The problem at this site is a mixed surface: a greasy patch of aromatic and aliphatic side chains lies beside a strand rich in arginine. A binder has to bury the first without stranding polar groups, and answer the positive charge of the second. The target is a Type IV toxin-antitoxin system AbiEi family antitoxin domain-containing protein from Micrococcaceae, possibly one domain of it.

Target sequence: MKVDTALALVDHRWPRQVVASTSDLAAAGLDSRVLTAAVQSGAVFRLRRGAYVRSSYWNTLTPCTAM

The binder is a nanobody, numbered sequentially along the chain shown rather than by an antibody scheme.

Starting parent sequence: QVQLQESGGGLVQAGGSLRLSCAASGSTSSILFTGWYRQAPGKEREFVAGILSGGITSYADSVKGRFTISRDNAKNTVYLQMNSLKPEDTAVYYCAVIDRRLPRPRTPEAGSMNYWGQGTQVTVSS

Predicted starting complex, target first:
Amino acid sequence: MKVDTALALVDHRWPRQVVASTSDLAAAGLDSRVLTAAVQSGAVFRLRRGAYVRSSYWNTLTPCTAM
Amino acid sequence: QVQLQESGGGLVQAGGSLRLSCAASGSTSSILFTGWYRQAPGKEREFVAGILSGGITSYADSVKGRFTISRDNAKNTVYLQMNSLKPEDTAVYYCAVIDRRLPRPRTPEAGSMNYWGQGTQVTVSS
């Protein structure tokens, strides 16, 4: 799958969840081919198998503050 | 290094509740994400719930409305409240964290360096 096509699908179809499961993404029409291309291009960050976040959001995070 | 210990598993009747705990120790001030995963016999480990450092939570569809993830930063502990348990929830439950020092998100391996706990068994009988 072309990277530009995968990125457009991610931009258009990313579900409401900031951290999305594989099933959340599949229900939104973002299948494994789209996800693989998006992760390889760096647009999506795989937190762990089954949990994904857009890299633009991930890169804004700071660690938990000391309590 | 981060060390994780799960607790709170056990045997429970369908419809019952359990609360799992994931206590973290070591260099915990760099954690960006804590997640719960589960693995049933013969199946792959699957995502259950997660919480980002900013407090945003996420859930697998199969547990939405039944499970709640929460965090107590003062205790370095993340909880999974499991209500309305079903036999298909039977699994070993693992917690895992992602550290800020992980490489930039360029490949799955770069974004998936984690510390894992030993797991806690949850068994739901009919």
């Amino acid at each position: 799958m072309k990277v530009d096509t995968a990125l457009a699908l991610v931009d258009h179809r990313w579900p409401r969840q900031v951290v999305a499961s594989t099933s959340d993404l599949a229900a939104a029409g973002l299948d494994s081919r789209v996800l693989t291309a998006a992760v390889q291009s760096g647009a999506v960050f795989r937190l762990r198998r089954g949990a994904y976040v857009r890299s633009s959001y991930w890169n804004t995070l700071t660690p938990c503050t000391a309590m | 290094q981060v060390q994780l210990q799960e607790s709170g598993g056990g045997l429970v009747q369908a419809g019952g509740s359990l609360r799992l705990s994931c206590a973290a120790s070591g260099s915990t001030s760099s954690i960006l994400f804590t997640g719960w995963y589960r693995q049933a016999p013969g199946k792959e480990r699957e995502f259950v719930a997660g919480i980002l450092s900013g407090g945003i939570t996420s859930y697998a569809d199969s547990v939405k409305g039944r499970f709640t993830i929460s965090r107590d930063n003062a205790k370095n502990t993340v909880y999974l409240q499991m209500n309305s348990l079903k036999p298909e929830d039977t699994a070993v439950y693992y917690c895992a964290v992602i550290d800020r020092r992980l490489p930039r998100p360029r490949t799955p391996e770069a974004g998936s360096m984690n510390y894992w706990g030993q797991g806690t068994q949850v068994t739901v009988s009919s």

On the target, Leu47, Tyr57, Trp58, Leu61 and Pro63 supply most of the greasy surface, while Arg46, Arg48 and Arg49 supply the charge. Structures and effects alike are calculated from modelled interfaces; no experiment has tested them, and whether any of these designs really binds is unknown.

## Round 1: R100A

Arg100 sits in CDR3 of the binder, where its long side chain lies against the target's Pro63. The change to alanine removes most of that side chain and its charge.

Binding is predicted to stay about the same, so the parent sequence is kept. Ala100 makes only slight contact with Pro63. Elsewhere, binder residues Ala24 and Thr34 now touch the target's Met67, and Arg71 hydrogen-bonds to its backbone, while Asn73 loses Met67 and Ser53 loses Cys64. The arginine's contact with Pro63 probably contributes little.

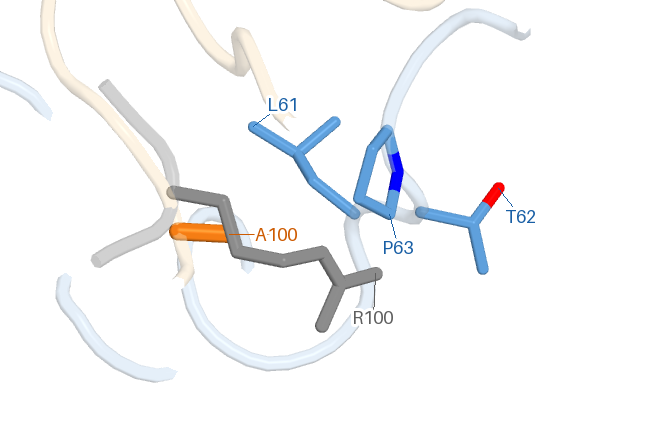
Close-up of R100A with the target's Leu61, Thr62 and Pro63; the old side chain is gray, the new one orange and the target's residues blue. The close-ups each come from a single predicted structure, whose polar contacts are dashed; only those that persist from model to model count as bonds in the text.

## Round 2: I98E

Ile98, also in CDR3, rests on the target's Leu47 and Trp58, in the greasy patch. The change puts a negatively charged glutamate there.

This change is predicted to impair binding, and the parent sequence stands. The model finds no reliable placement for the variant, so no new contacts can be read. A likely reason is that a charged side chain is poorly suited to a surface made of leucine and tryptophan.

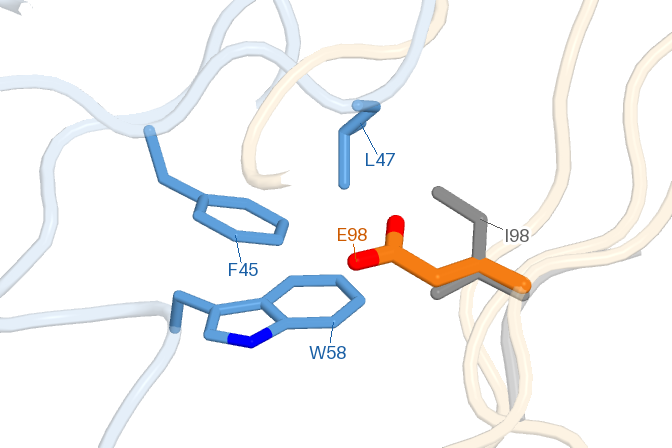
Close-up of I98E, laid onto the earlier design's pose, with the target's Phe45, Leu47 and Trp58.

## Round 3: L52Y

Leu52 in CDR2 nestles against Val19, Tyr57 and Trp58 of the target. Tyrosine at this position is aromatic, but also larger and partly polar.

Predicted binding is impaired, and the parent sequence does not change. Again the modelled pose is too uncertain to supply new contacts. The extra bulk may simply not fit where leucine does.

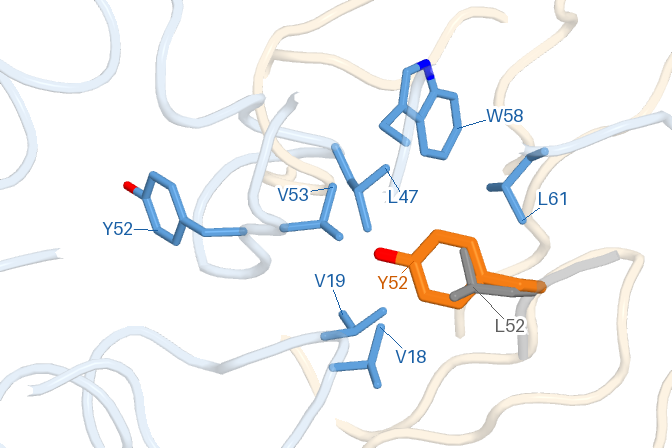
Close-up of L52Y, laid onto the earlier design's pose, with the target's Val18, Val19, Leu47, Tyr52, Val53, Trp58 and Leu61.

## Round 4: L32S

Leu32 in CDR1 covers Trp58, Thr62 and Pro63 on the target. The change to serine swaps a greasy side chain for a small polar one.

The swap is predicted to impair binding, so the parent sequence carries on as before. No dependable pose emerges for Ser32. Serine is too small and too polar to replace the leucine's greasy contacts, which probably accounts for the loss.

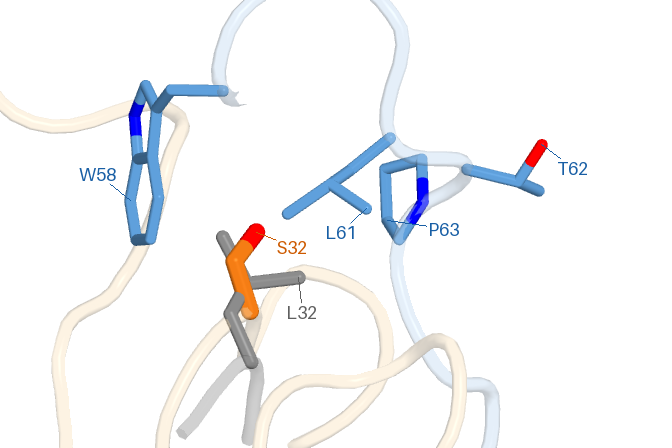
Close-up of L32S with the target's Trp58, Leu61, Thr62 and Pro63.

## Round 5: F33L

Next to it in CDR1, Phe33 lies on the target's Leu47 and Trp58. Leucine keeps the greasy character but gives up the aromatic ring.

Here too the change is predicted to impair binding, and the parent sequence is retained. The variant's pose is unreliable, leaving its contacts unknown. Leucine's smaller, non-aromatic side chain perhaps covers Trp58 less well.

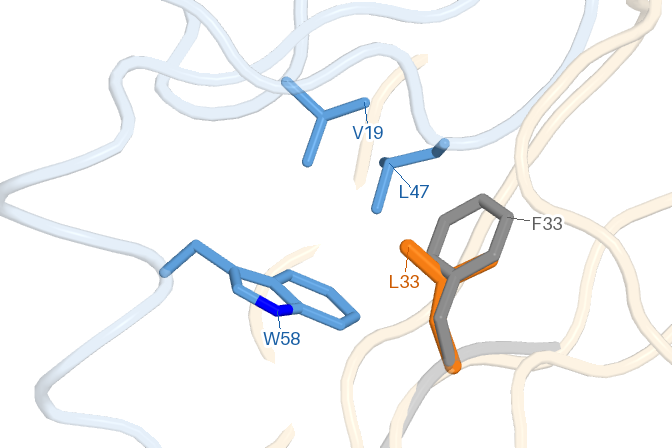
Close-up of F33L, laid onto the earlier design's pose, with the target's Val19, Leu47 and Trp58.

## Round 6: G54S

Gly54 in CDR2 has no side chain and makes no lasting contact with the target. The change to serine adds a small hydroxyl group close to Tyr57.

It is predicted to improve binding, and G54S enters the parent sequence. Ser54 hydrogen-bonds to Tyr57. Around Met67, Ala24, Thr34 and Arg71 gain contacts and Asn73 loses one, just as in the R100A round, where binding hardly moved. The new hydrogen bond is therefore the likelier source of the gain.

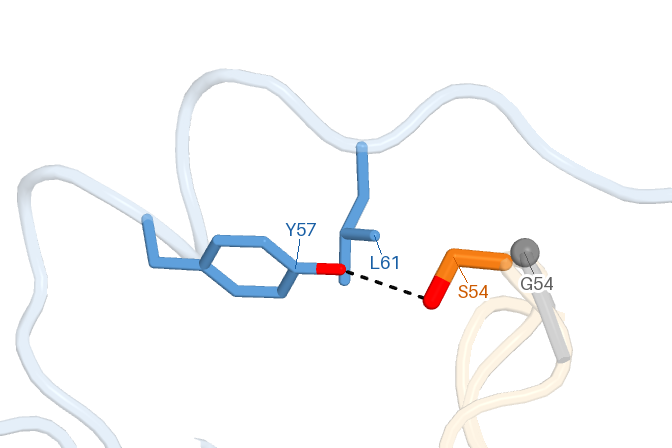
Close-up of G54S with the target's Tyr57 and Leu61.

## Round 7: S112A

Ser112, late in CDR3, touches the target's Phe45 and Leu47, and its side chain hydrogen-bonds to the backbone of Arg46. Alanine keeps the small size but cannot make that bond.

The change is predicted to improve binding, and S112A joins the parent sequence. Ala112 still touches Phe45 and Leu47. Elsewhere in CDR3, Pro105 now meets Phe45, and Arg106 hydrogen-bonds to the backbone of Ser41. Alanine's less polar surface may suit these greasy neighbours better, though the contacts gained by the rest of the loop could matter as much.

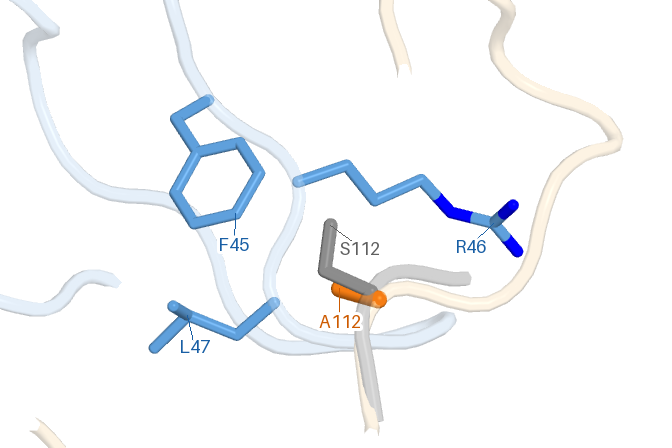
Close-up of S112A with the target's Phe45, Arg46 and Leu47.

## Round 8: P108T

Pro108 in CDR3 touches the target's Val39, and its backbone hydrogen-bonds to Arg46. Threonine is also compact, but has a hydroxyl group and lacks proline's ring.

Binding is predicted to improve, and P108T is carried forward in the parent sequence. The binder shifts on the target. Thr108 now pairs backbone to backbone with Leu47 and touches Leu47 and Trp58. Leu52 reaches Leu61, Ser58 hydrogen-bonds to Arg48, and Arg104 hydrogen-bonds to the backbone of Trp58. In exchange, Leu32 leaves Trp58, and Phe33 leaves both Leu47 and Trp58. The new contacts appear to outweigh those given up, but the shift prevents crediting any one of them.

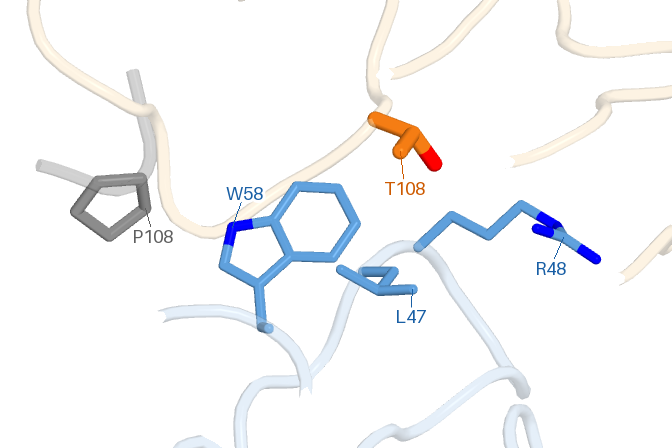
Close-up of P108T, with the old binder laid onto the new pose and the target's Leu47, Arg48 and Trp58.

## Round 9: L32A

Position 32 comes up again in the shifted pose, where Leu32 covers Leu61, Thr62 and Pro63 of the target. Alanine is nonpolar like leucine, but much smaller.

This change is predicted to impair binding severely, and the parent sequence remains in place. The model gives no trustworthy pose. Since alanine stays nonpolar, the shortfall is probably one of size: it cannot cover what leucine covers.

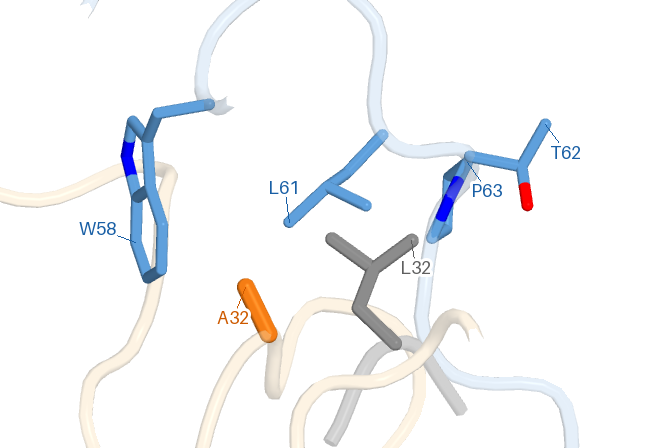
Close-up of L32A with the target's Trp58, Leu61, Thr62 and Pro63.

## Round 10: R106E

Arg106 in CDR3 lays its long side chain along the target's Phe45. The change to glutamate shortens the side chain and reverses its charge.

Binding is predicted to be greatly impaired, so the parent sequence is unaltered. Glu106 has no lasting contact with the target, and the pose shifts. Leu32 and Phe33 regain Trp58 and Leu47 respectively, but Phe47 loses Arg48, Leu52 loses Leu61 and Ser58 loses its hydrogen bond to Arg48. The shorter side chain probably cannot keep hold of Phe45, though that alone hardly explains so large a drop.

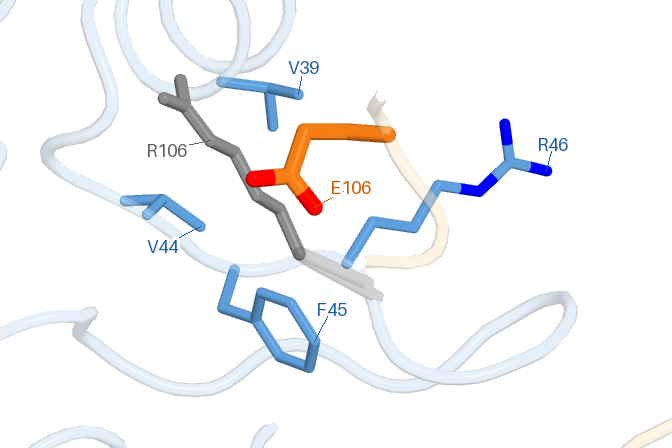
Close-up of R106E, with the old binder laid onto the new pose and the target's Val39, Val44, Phe45 and Arg46.

## Round 11: L52Y

The same change as in round 3 is now made in the shifted pose, where Leu52 touches the target's Tyr57, Trp58 and Leu61.

It is predicted to impair binding by a wide margin, and the parent sequence holds. As before, Tyr52 has no reliably modelled contacts. Tyrosine's bulk and polar hydroxyl remain the likely obstacles in a spot that leucine fills.

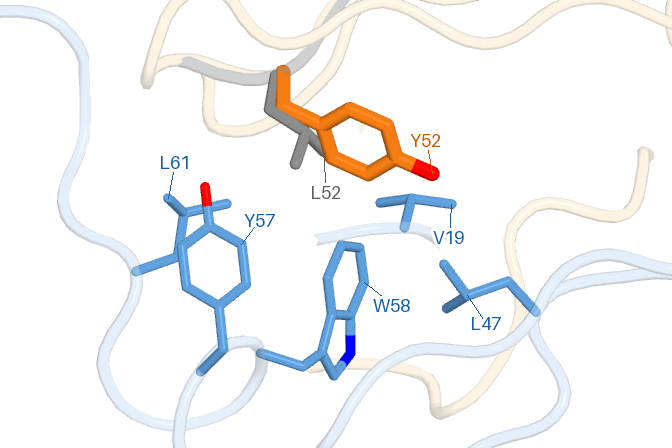
Close-up of L52Y with the target's Val19, Leu47, Tyr57, Trp58 and Leu61.

## Round 12: S30Y

Ser30 in CDR1 sits at the rim, only grazing the target's Pro63. Tyrosine offers a far larger aromatic surface.

Predicted binding is essentially unchanged, and the parent sequence stays the same. Tyr30 also does no more than graze Pro63. The added ring seems to find nothing on the target to cover.

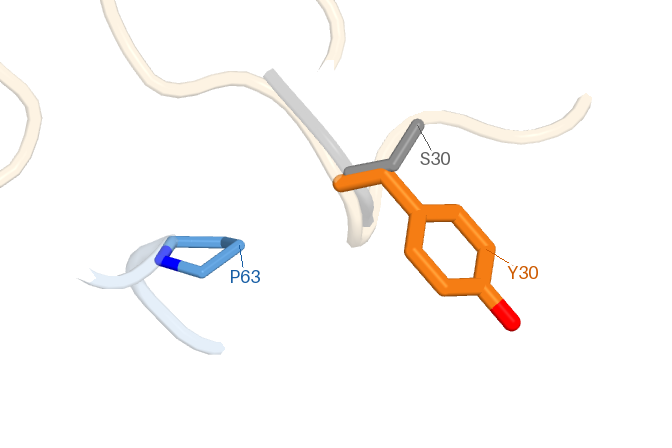
Close-up of S30Y with the target's Pro63.

## Round 13: S53I

Ser53 in CDR2 touches the target's Pro63 and Cys64, and its side chain hydrogen-bonds to the backbone of Thr62. Isoleucine is bulkier and cannot form that bond.

The change is predicted to impair binding heavily, leaving the parent sequence as it was. Ile53 touches Leu61 instead. Glu109 gains hydrogen bonds to the target, pairing with the backbone of Leu47 and reaching that of Arg49, but Arg104 loses its bond to the backbone of Leu61. Losing serine's hydrogen bond to Thr62 probably costs more than the greasy contact returns.

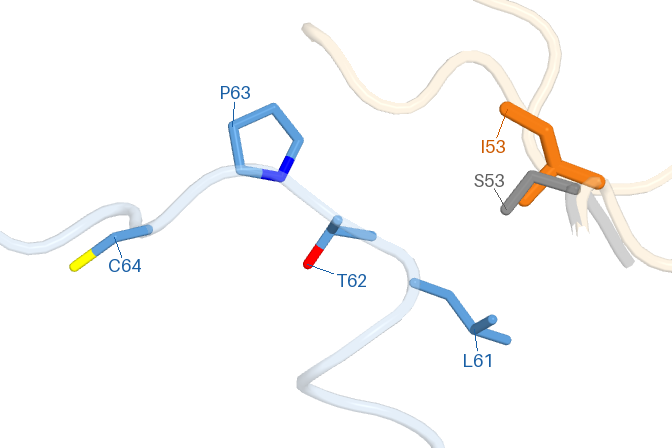
Close-up of S53I with the target's Leu61, Thr62, Pro63 and Cys64.

## Round 14: S58D

Ser58 in CDR2 touches the target's Val19 and hydrogen-bonds to Arg48. Aspartate is still small, but carries a negative charge.

The change is predicted to improve binding, and S58D becomes part of the parent sequence. Asp58 keeps Val19 and forms a salt bridge with Arg48. Opposite charges attract, so this pairing is the likely reason for the gain.

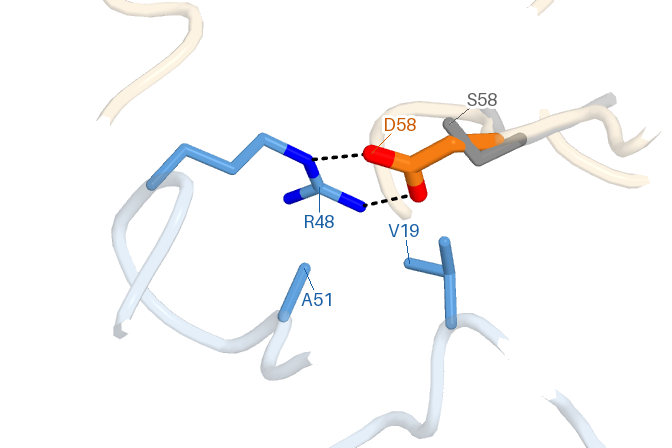
Close-up of S58D with the target's Val19, Arg48 and Ala51.

## Round 15: Y59D

Tyr59, beside it in CDR2, meets the target through its backbone, which hydrogen-bonds to Arg48. The change to aspartate replaces an aromatic side chain with a charged one.

Binding is predicted to be about equal, and the parent sequence is not updated. The backbone of Asp59 makes the same hydrogen bond. Because the contact does not involve the side chain, swapping it probably matters little.

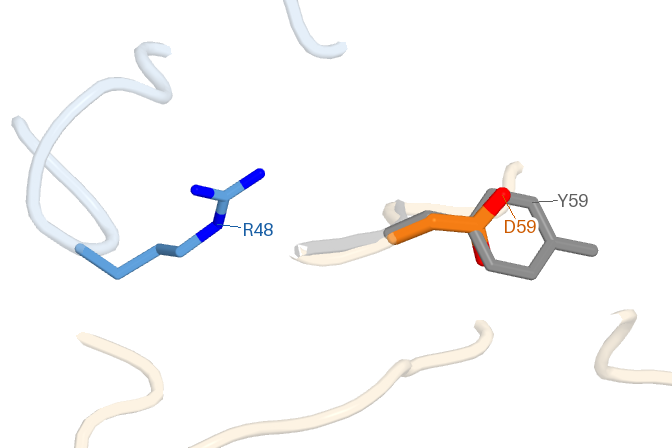
Close-up of Y59D with the target's Arg48.

## Round 16: R104N

Arg104 in CDR3 spreads over the target's Trp58, Asn59 and Leu61, and its side chain hydrogen-bonds to the backbone of all three. Asparagine is polar too, but shorter and uncharged.

This change is predicted to impair binding, and the parent sequence persists. Asn104 has no lasting contact, and the pose shifts. Leu32 and Phe33 pick up Trp58 and Leu47, and Ile31 pairs with the backbone of Cys64, yet Pro105 loses its backbone bond to Trp58 and Leu52 loses Leu61. Asparagine is probably too short to do the arginine's work.

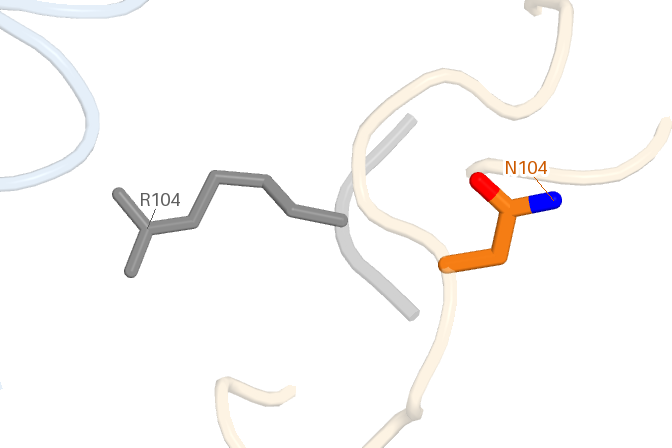
Close-up of R104N, with the old binder laid onto the new pose; no target residue is close enough to be drawn.

## Round 17: S30T

Ser30, still grazing the target's Pro63, is tried as threonine, which adds one methyl group and keeps the hydroxyl.

No real difference in binding is predicted, and the parent sequence is maintained. Thr30 has the same faint contact. As with tyrosine, the side chain here seems to matter little.

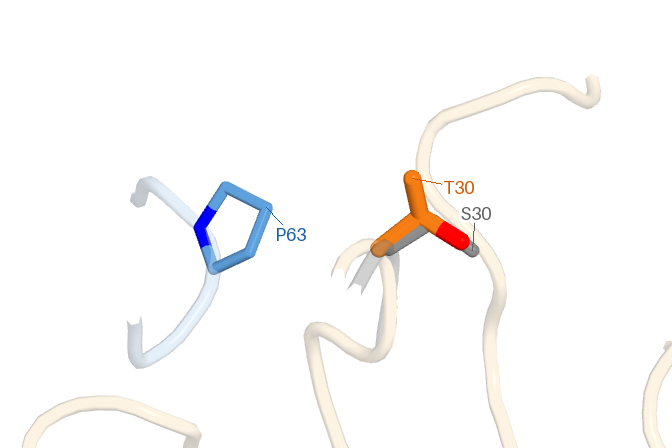
Close-up of S30T with the target's Pro63.

## Round 18: S54D

Ser54, introduced in round 6, hydrogen-bonds to the target's Tyr57. Aspartate can also accept a hydrogen bond, and brings a negative charge.

Binding is predicted to be on a par with the parent sequence, which stays as it is. Asp54 keeps the bond to Tyr57 and also touches Tyr57 and Leu61. The pose shifts, however: Leu52 loses Leu61, Tyr59 its backbone bond to Arg48, and Arg104 its bond to the backbone of Trp58. Gains and losses seem to cancel.

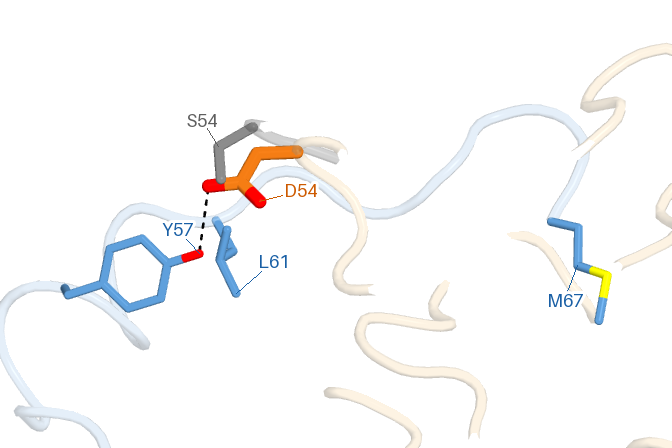
Close-up of S54D with the target's Tyr57, Leu61 and Met67.

## The best design

The best design carries G54S, S112A, P108T and S58D. Together they are predicted to improve binding greatly over the starting sequence.

Final sequence: QVQLQESGGGLVQAGGSLRLSCAASGSTSSILFTGWYRQAPGKEREFVAGILSSGITDYADSVKGRFTISRDNAKNTVYLQMNSLKPEDTAVYYCAVIDRRLPRPRTTEAGAMNYWGQGTQVTVSS

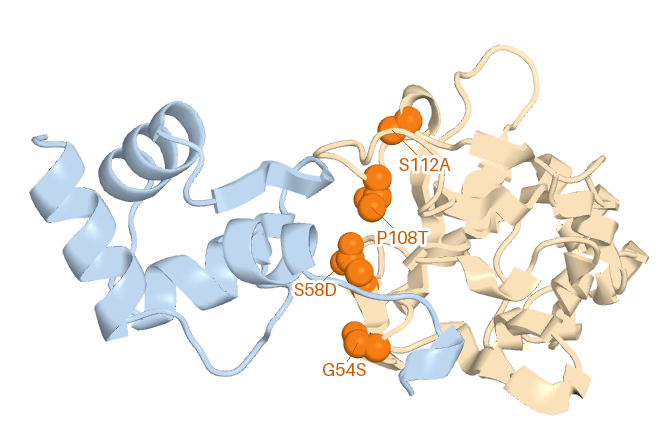
The whole final complex, with the target pale blue, the binder pale orange and the side chains that differ from the start shown as orange spheres.

## What this target wants from a binder

The predictions favor greasy side chains of the right size over the target's Trp58, Leu61 and Pro63. Leucine is preferred at 32, where serine and alanine both fall short, and at 52, where tyrosine fails in two backgrounds. Isoleucine suits 98 better than glutamate. Phenylalanine beats leucine at 33, but that was tested only before the pose shifted and Phe33 lost its contacts.

Polar groups pay where they have a partner. Position 53 wants a small side chain that can hydrogen-bond to the backbone of Thr62, and 54 wants one that can reach Tyr57, with serine and aspartate about equal. Aspartate at 58 answers Arg48. In CDR3, long arginines are favored at 104, across Trp58 to Leu61, and at 106, along Phe45. Threonine at 108 and alanine at 112 are also favored, though the loop's other contacts changed with them.

Positions 30 and 59 tolerate the changes tried, as does 100 in the starting background. The things to avoid are charge on the greasy patch, shortened side chains at 32, 104 and 106, and bulk that costs a hydrogen bond at 53.